# Tuning a minibinder against a Corynebacterium sodium:proton antiporter

Target, the sodium:proton antiporter (possibly one domain of it): MNALLYVPWLIKEIVVSAVSLAASALKPRTGFDPVVVNYPLRVRGQWQIFWFSTSITVTPGTLSLGLREPERPGDPTILLVQAVHGSDPRQVIEDLADMEGRLAPSVRDQELLLADDYFRRVS

Starting binder: SLKKLQSFQNALTKKITEFAIAVAEGDDEKADELLEEIKEIANEVLEAAKKDDDSEESFDDGSAMMNLILTALEVQKEAAKKLDDDHN

Modelled complex:
Amino acid sequence: MNALLYVPWLIKEIVVSAVSLAASALKPRTGFDPVVVNYPLRVRGQWQIFWFSTSITVTPGTLSLGLREPERPGDPTILLVQAVHGSDPRQVIEDLADMEGRLAPSVRDQELLLADDYFRRVS
Amino acid sequence: SLKKLQSFQNALTKKITEFAIAVAEGDDEKADELLEEIKEIANEVLEAAKKDDDSEESFDDGSAMMNLILTALEVQKEAAKKLDDDHN
């Protein structure tokens, strides 16, 4: 029952993120530092990828931009994610990995195959 | 395949982004229109999941996830409206 545990957690994350983003918008200096990360998916199922991507887009402050197919067998599918609070791109990756592991607990312990050039600043 | 899911993702992303802009601008009528369009896309997604014999994530899980997404968007709209009211 992955939805039984995941859905309440995601509702909480969306509310927290919405409040955080609204509060940041009210301050004169917000720390917005947008980044796009190349997130290496651990999930392989078509619907797992769909639900993960959709979860990201509905969470305020993050947006799923699309998928990049693997170049070789065994390479991960890459999910392109824009995050508005990207001052620490590694933290963005870790937060996404936490979300993916909550969606699909079976991949929680899998190695995240993160490339050295996994992010770029949006400026 | 991934092409069909990418088409659904692109449609949802576009409408959710437009919805977020309408909410930020305080355009409640536009936000309501976009939410209805998102519900239409959601129904198409659920129909595709129902017909897909390869959906191991079960149709019941997909329906619960889509209802969560729609509820989350409604909560975001209501929260933005309440913040505007408090500033009056």

All structures and binding effects here are predicted by computation, and none is measured.

## 1. Binder positions 20 and 49

Q: Is predicted binding better with histidine in place of Ala20 and glycine in place of Ala49, or not?

A: Better, yes, and this candidate becomes the baseline. Neither side chain at position 20 holds a steady contact, and Gly49 only grazes the target's Trp47, which alanine packs against. The gain may be indirect: the binder shifts, its Leu2 meets the target's Gln46, and its Gln9 gains a hydrogen bond to the target's Thr57.

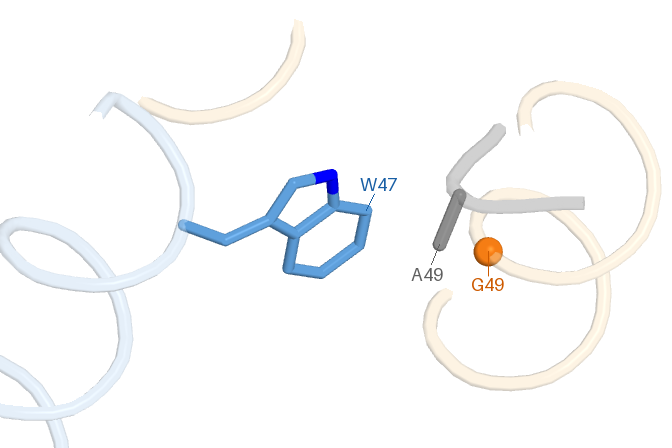
Glycine in place of Ala49 beside Trp47, with the old side chain gray, the new one orange and target residues blue. Each close-up shows one of several predicted models, with close polar atoms joined by dashes; the description keeps to bonds found in a majority of the models.

## 2. Binder positions 5 and 87

Q: What is your verdict on proline in place of Leu5 and asparagine in place of His87: help, hindrance or neither?

A: A predicted hindrance, so the baseline stays. Like leucine, proline packs against the target's Gln46, Trp47 and Phe50, while Asn87 hardly reaches the target. But proline lacks a backbone NH and may distort the first helix, where the binder's Leu2 and Phe8 lose their packing.

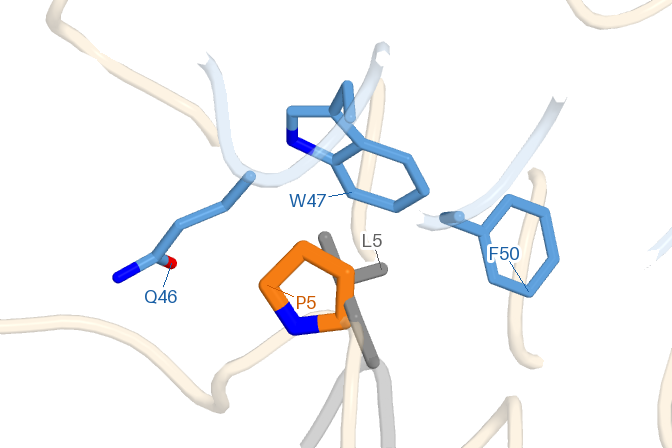
Proline in place of Leu5, with the target's Gln46, Trp47 and Phe50.

## 3. Binder positions 59, 64 and 76

Q: Were the binder to carry glutamate in place of Phe59, isoleucine in place of Ala64 and glutamate in place of Gln76, how would it fare?

A: Likely worse than the baseline. Ile64 gains packing on the target's Val7, and position 59 makes no steady contact either way. Glu76 loosens glutamine's hold on the target's Pro60. A charge may suit that nonpolar spot poorly, though no mutation is tested alone.

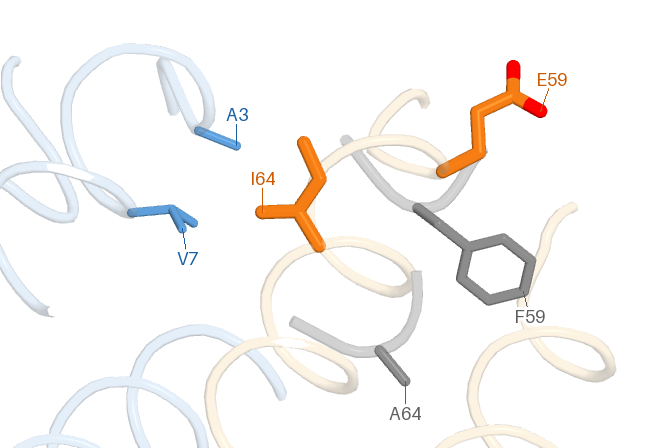
Isoleucine in place of Ala64 and glutamate in place of Phe59, with the target's Ala3 and Val7 and the old binder laid onto the new pose.

## 4. Binder positions 9 and 71

Q: Would you expect threonine in place of Gln9 and isoleucine in place of Thr71 to destabilise the complex?

A: Yes, it is likely destabilised. Gln9 packs against the target's Phe50 and Ser53 and hydrogen-bonds to its Thr54 and Thr57. Threonine, also polar but apparently too short, loses the bonds and most of the packing. Position 71 has no steady contact before or after.

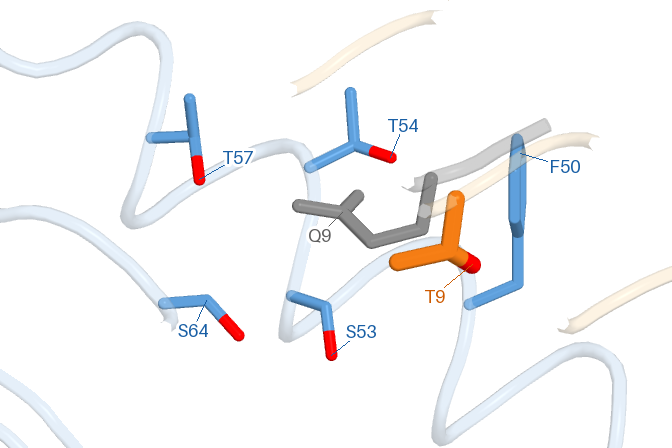
Threonine in place of Gln9, with the target's Phe50, Ser53, Thr54 and Thr57.

## 5. Binder positions 5 and 24

Q: Does modelled binding improve with proline in place of Leu5 and leucine in place of Ala24?

A: No, it is worse. Position 24 stays out of the interface. Pro5 keeps the target's Gln46 and Trp47 but gives up Phe50, and the binder's Gln9 loses its hydrogen bonds. Proline, shared with candidate 2, is the natural suspect.

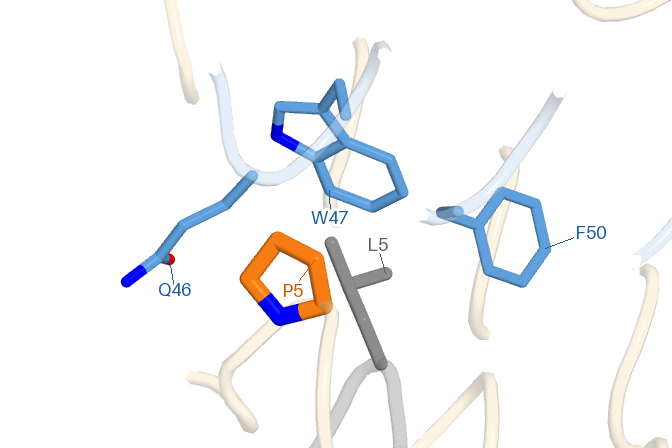
Proline in place of Leu5, beside the target's Gln46, Trp47 and Phe50.

## 6. Binder positions 5 and 60

Q: Do tyrosine in place of Leu5 and glutamate in place of Asp60 help, hinder or do neither?

A: They are predicted to hinder. Tyrosine adds a hydrogen bond to the target's Trp47 but leaves its Phe50, as does the binder's Phe8. Position 60 makes no steady contact. The new bond may not repay the lost hydrophobic packing.

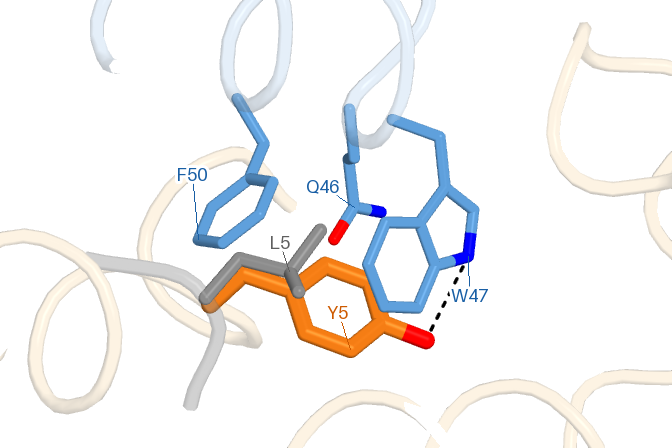
Tyrosine in place of Leu5, with the target's Gln46, Trp47 and Phe50.

## 7. Binder positions 2 and 6

Q: How would a candidate with methionine in place of Leu2 and arginine in place of Gln6 compare?

A: Likely on par with the baseline, which is kept. Methionine packs against the target's Gln46 as leucine does, and arginine, like glutamine, merely brushes the target's Leu67. This edge of the interface seems tolerant.

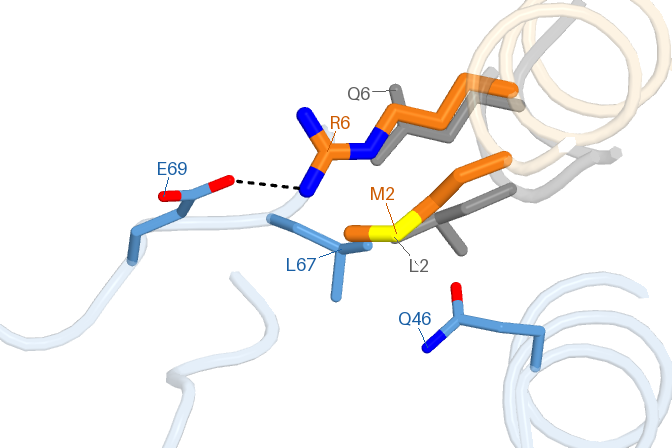
Methionine in place of Leu2 and arginine in place of Gln6, with the target's Gln46, Leu67 and Glu69.

## 8. Binder positions 1 and 60

Q: Should alanine in place of Ser1 and phenylalanine in place of Asp60 unsettle the complex?

A: Yes, it is predicted to be less stable. Position 1 just skims the target's Gln46 either way. Phe60 finds the target's Leu103, which aspartate does not, but the binder shifts and its Val45 leaves the target's Trp51. The new hydrophobic contact may cost others elsewhere.

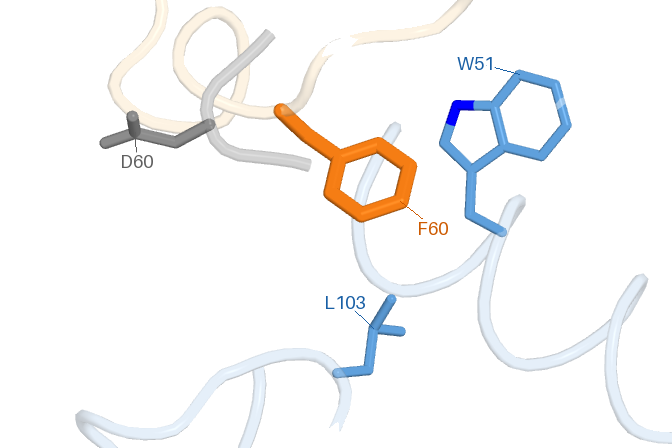
Phenylalanine in place of Asp60, with the target's Trp51 and Leu103 and the old binder laid onto the new pose.

## 9. Binder positions 12 and 64

Q: Is binding expected to be better with phenylalanine in place of Leu12 and serine in place of Ala64, or not?

A: Not better; the prediction is worse. Phe12 packs against the target's Phe50 more fully than leucine, but the binder's Phe8 loses that same partner, so the rings may compete. Ser64 drops alanine's light touch on the target's Trp51.

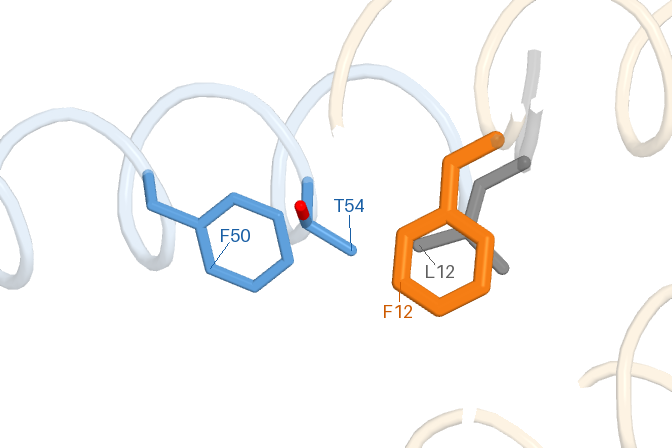
Phenylalanine in place of Leu12, with the target's Phe50 and Thr54.

## 10. Binder positions 61 and 76

Q: Help, hindrance or neither: glutamine in place of Asp61 and tyrosine in place of Gln76?

A: A hindrance, by prediction. Gln61 hydrogen-bonds to the backbone of the target's Ala3, which aspartate only grazes. Tyr76 keeps the target's Pro60 and adds Ile14 and Ala18. These gains do not explain the result, though the pose shifts and the binder's Val45 and Met66 lose contacts.

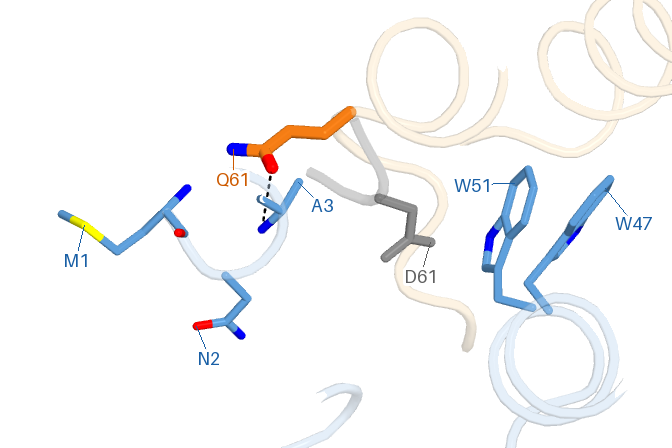
Glutamine in place of Asp61, with the target's Met1, Ala3, Trp47 and Trp51.

## 11. Binder positions 2, 65 and 68

Q: Suppose we put phenylalanine in place of Leu2, leucine in place of Met65 and arginine in place of Leu68. How does the binder fare?

A: Likely worse than the baseline. Phe2 adds a backbone hydrogen bond to the target's Gln46, and Leu65 adds the target's Met1 and Val7 to methionine's contacts. Position 68, however, moves from the target's Trp51 to its Val7 and Ile11. A bulky, charged arginine against that greasy surface is a plausible cost.

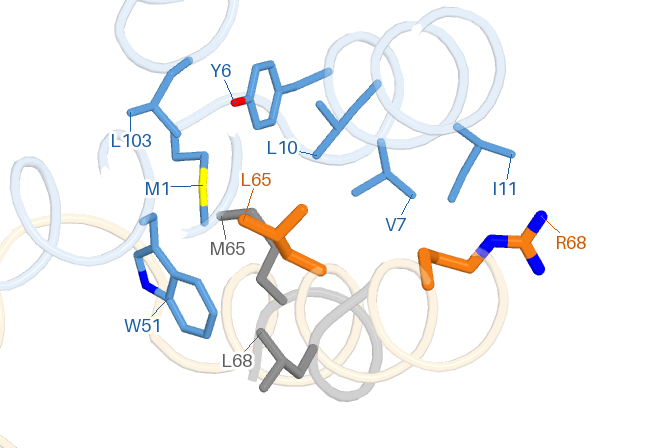
Leucine in place of Met65 and arginine in place of Leu68, with the target's Met1, Tyr6, Val7, Ile11 and Trp51.

## 12. Binder positions 5 and 68

Q: Would you expect proline in place of Leu5 and isoleucine in place of Leu68 to weaken the complex?

A: Yes, it is likely weakened. Pro5 keeps leucine's partners, yet the binder's Phe8 again leaves the target's Phe50. Ile68 trades the target's Trp51 for Val7 and Ile11. Every Pro5 candidate has fallen short, so isoleucine's share is unclear.

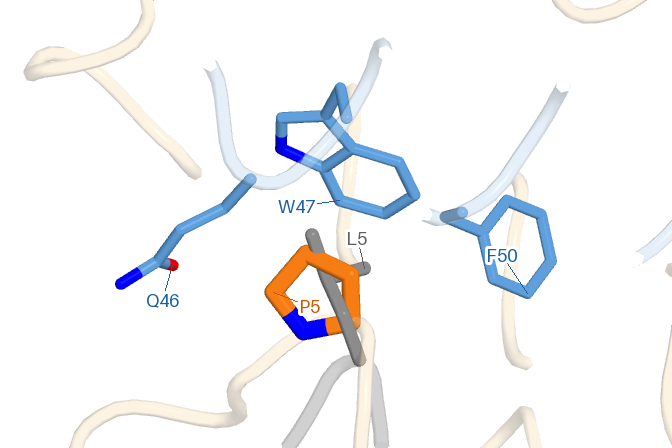
Proline in place of Leu5, near the target's Gln46, Trp47 and Phe50.

## 13. Binder positions 1 and 60

Q: Is predicted binding better with alanine in place of Ser1 and proline in place of Asp60?

A: No, worse. Ala1 still only skims the target's Gln46. The new proline reaches the target's Met1 and Ala3, while the binder's Met66 and Leu68 lose packing. Aspartate can stabilise the start of a helix, which might explain why no replacement at 60 has helped, but each comes with another mutation.

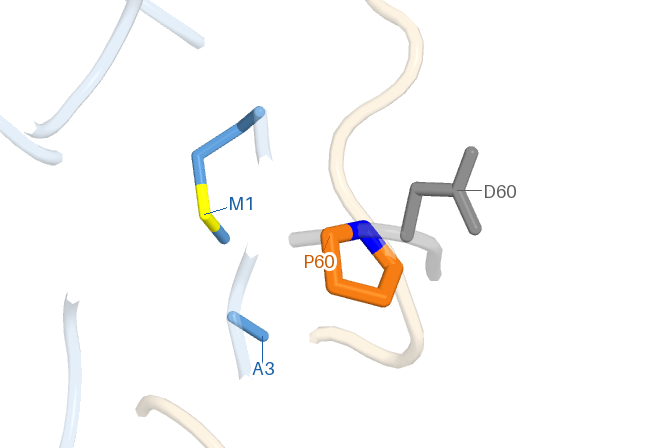
Proline in place of Asp60, with the target's Met1 and Ala3.

## 14. Binder positions 9, 45 and 61

Q: What is your verdict on threonine in place of Gln9, leucine in place of Val45 and tryptophan in place of Asp61?

A: A large predicted hindrance. No reliable bound structure emerges, so the new contacts are unknown. In the baseline, Gln9 supplies hydrogen bonds, Val45 nestles against the target's Trp47, Phe50 and Trp51, and Asp61 lies near those tryptophans. Shortening the first while enlarging the others may both loosen and crowd the site.

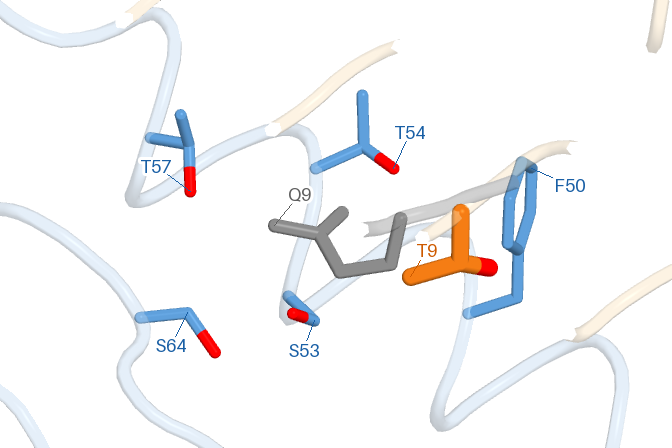
Threonine in place of Gln9, beside the target's Phe50, Ser53, Thr54 and Thr57.

## 15. Binder positions 68 and 72

Q: Were the binder to carry glycine in place of Leu68 and glycine in place of Ala72, how would it fare?

A: Likely far better, and this becomes the baseline. Leu68 packs against the target's Trp51 and Ala72 against its Val58, whereas the glycines only brush its Val7, Ile11 and Ile14. Glycine usually costs helix stability, but removing side chains may let the third helix settle closer.

In the shifted pose, the binder's Ile16 and His20 pack against the target's Val58, and His20 hydrogen-bonds to its backbone. The binder's Gln9 loses its bond to the target's Thr57, as in many weaker candidates, so that bond is evidently dispensable.

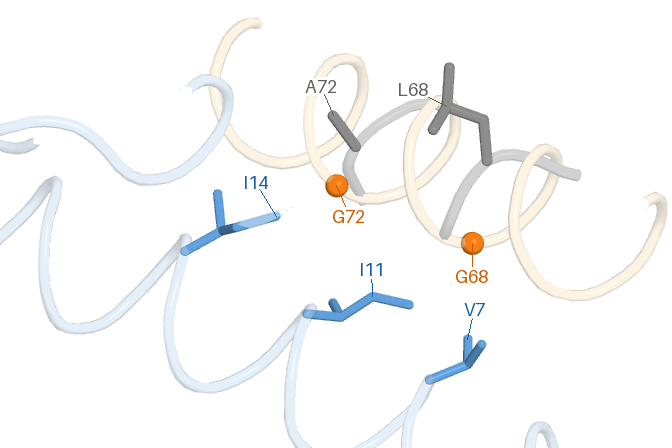
Glycine in place of both Leu68 and Ala72, with the target's Val7, Ile11 and Ile14 and the old binder laid onto the new pose.

## 16. Binder positions 5 and 66

Q: Would methionine in place of Leu5 and aspartate in place of Met66 destabilise the complex?

A: Yes, that is the prediction. Met5 keeps the target's Gln46 and Phe50 but loses Trp47. Asp66 still lies against the target's Trp51, putting a charge where a nonpolar side chain was. Either mutation could be responsible.

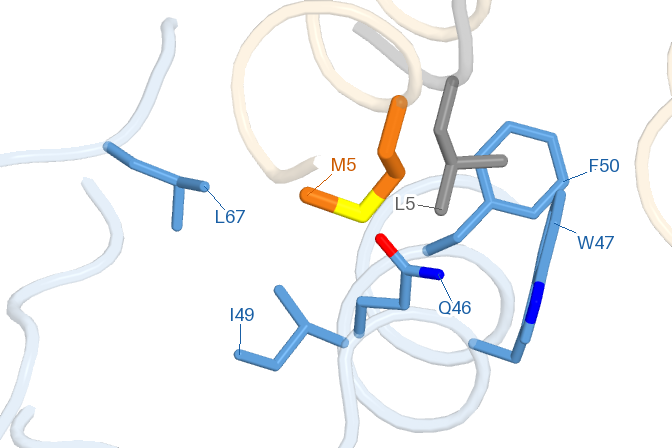
Methionine in place of Leu5, with the target's Gln46, Trp47 and Phe50.

## 17. Binder positions 62, 64 and 83

Q: Is modelled binding better with isoleucine in place of each of Gly62, Ala64 and Leu83, or not?

A: Better, yes, and all are carried into the baseline. Gly62 hardly touches the target's Trp51, whereas Ile62 packs against Trp47 and Trp51. Ile64 turns light contact into packing on the target's Ala3 and Leu4, and position 83 makes no steady contact. The binder's Glu56 also gains hydrogen bonds to the backbone of the target's Gln46 and Trp47. Filling hydrophobic gaps probably helps, though Ile64 also appears in the weaker candidate 3.

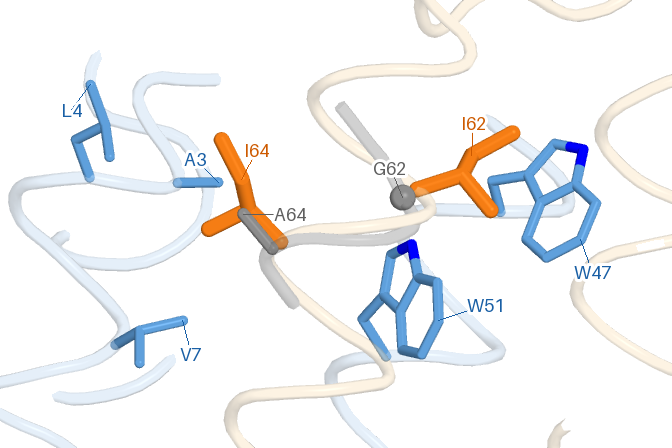
Isoleucine in place of both Gly62 and Ala64, with the target's Ala3, Leu4, Val7, Trp47 and Trp51.

## 18. Binder positions 65 and 75

Q: Are glycine in place of Met65 and alanine in place of Val75 a help, a hindrance or neither?

A: Neither, really, in the prediction, so the baseline stands. Gly65 gives up methionine's packing on the target's Met1, Ala3, Tyr6 and Trp51, while position 75 still only grazes the target's Val15. New contacts, such as the binder's Ile64 on the target's Val7, may compensate.

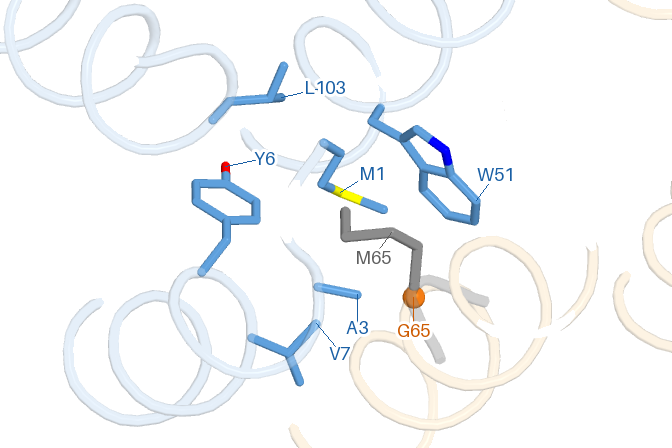
Glycine in place of Met65, with the target's Met1, Ala3, Tyr6, Val7 and Trp51.

## What the predictions favor

The best design is candidate 17, which carries His20, Gly49, Ile62, Ile64, Gly68, Gly72 and Ile83. It is predicted to bind far better than the start, with a confidently modelled interface.

Final binder: SLKKLQSFQNALTKKITEFHIAVAEGDDEKADELLEEIKEIANEVLEAGKKDDDSEESFDDISIMMNGILTGLEVQKEAAKKIDDDHN

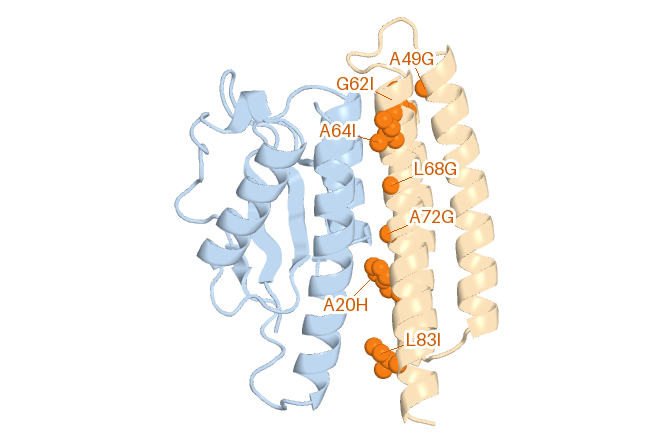
The final complex, target pale blue and binder pale orange, with side chains that differ from the start as orange spheres.

The predictions favor nonpolar cover for the target's Trp47, Phe50 and Trp51, supplied by the binder's Leu5, Phe8, Leu12, Val45, Ile62 and Met66. The binder's Ile64 covers the target's Ala3 and Leu4, and its Ile16, Ile69 and Leu73 surround the target's Val58. Facing the target's Val7, Ile11 and Ile14, the favored choice is room, given by glycine at binder positions 68 and 72 together.

Polar side chains with enough reach complete the interface. The binder's Gln9 bonds to the target's Thr54, and its His20 and Gln76 to the backbone of the target's Val58. Its loop residues Asp52, Ser55, Glu56 and Glu57 bond around the target's tryptophans.

Binder positions 2, 6 and 65 appear more forgiving. Although mutations are always tested in combination, the predictions argue against replacing Leu5, especially with proline, shortening Gln9, placing charges at 66, 68 or 76, and adding bulky rings that gain a local contact while displacing the rest of the binder.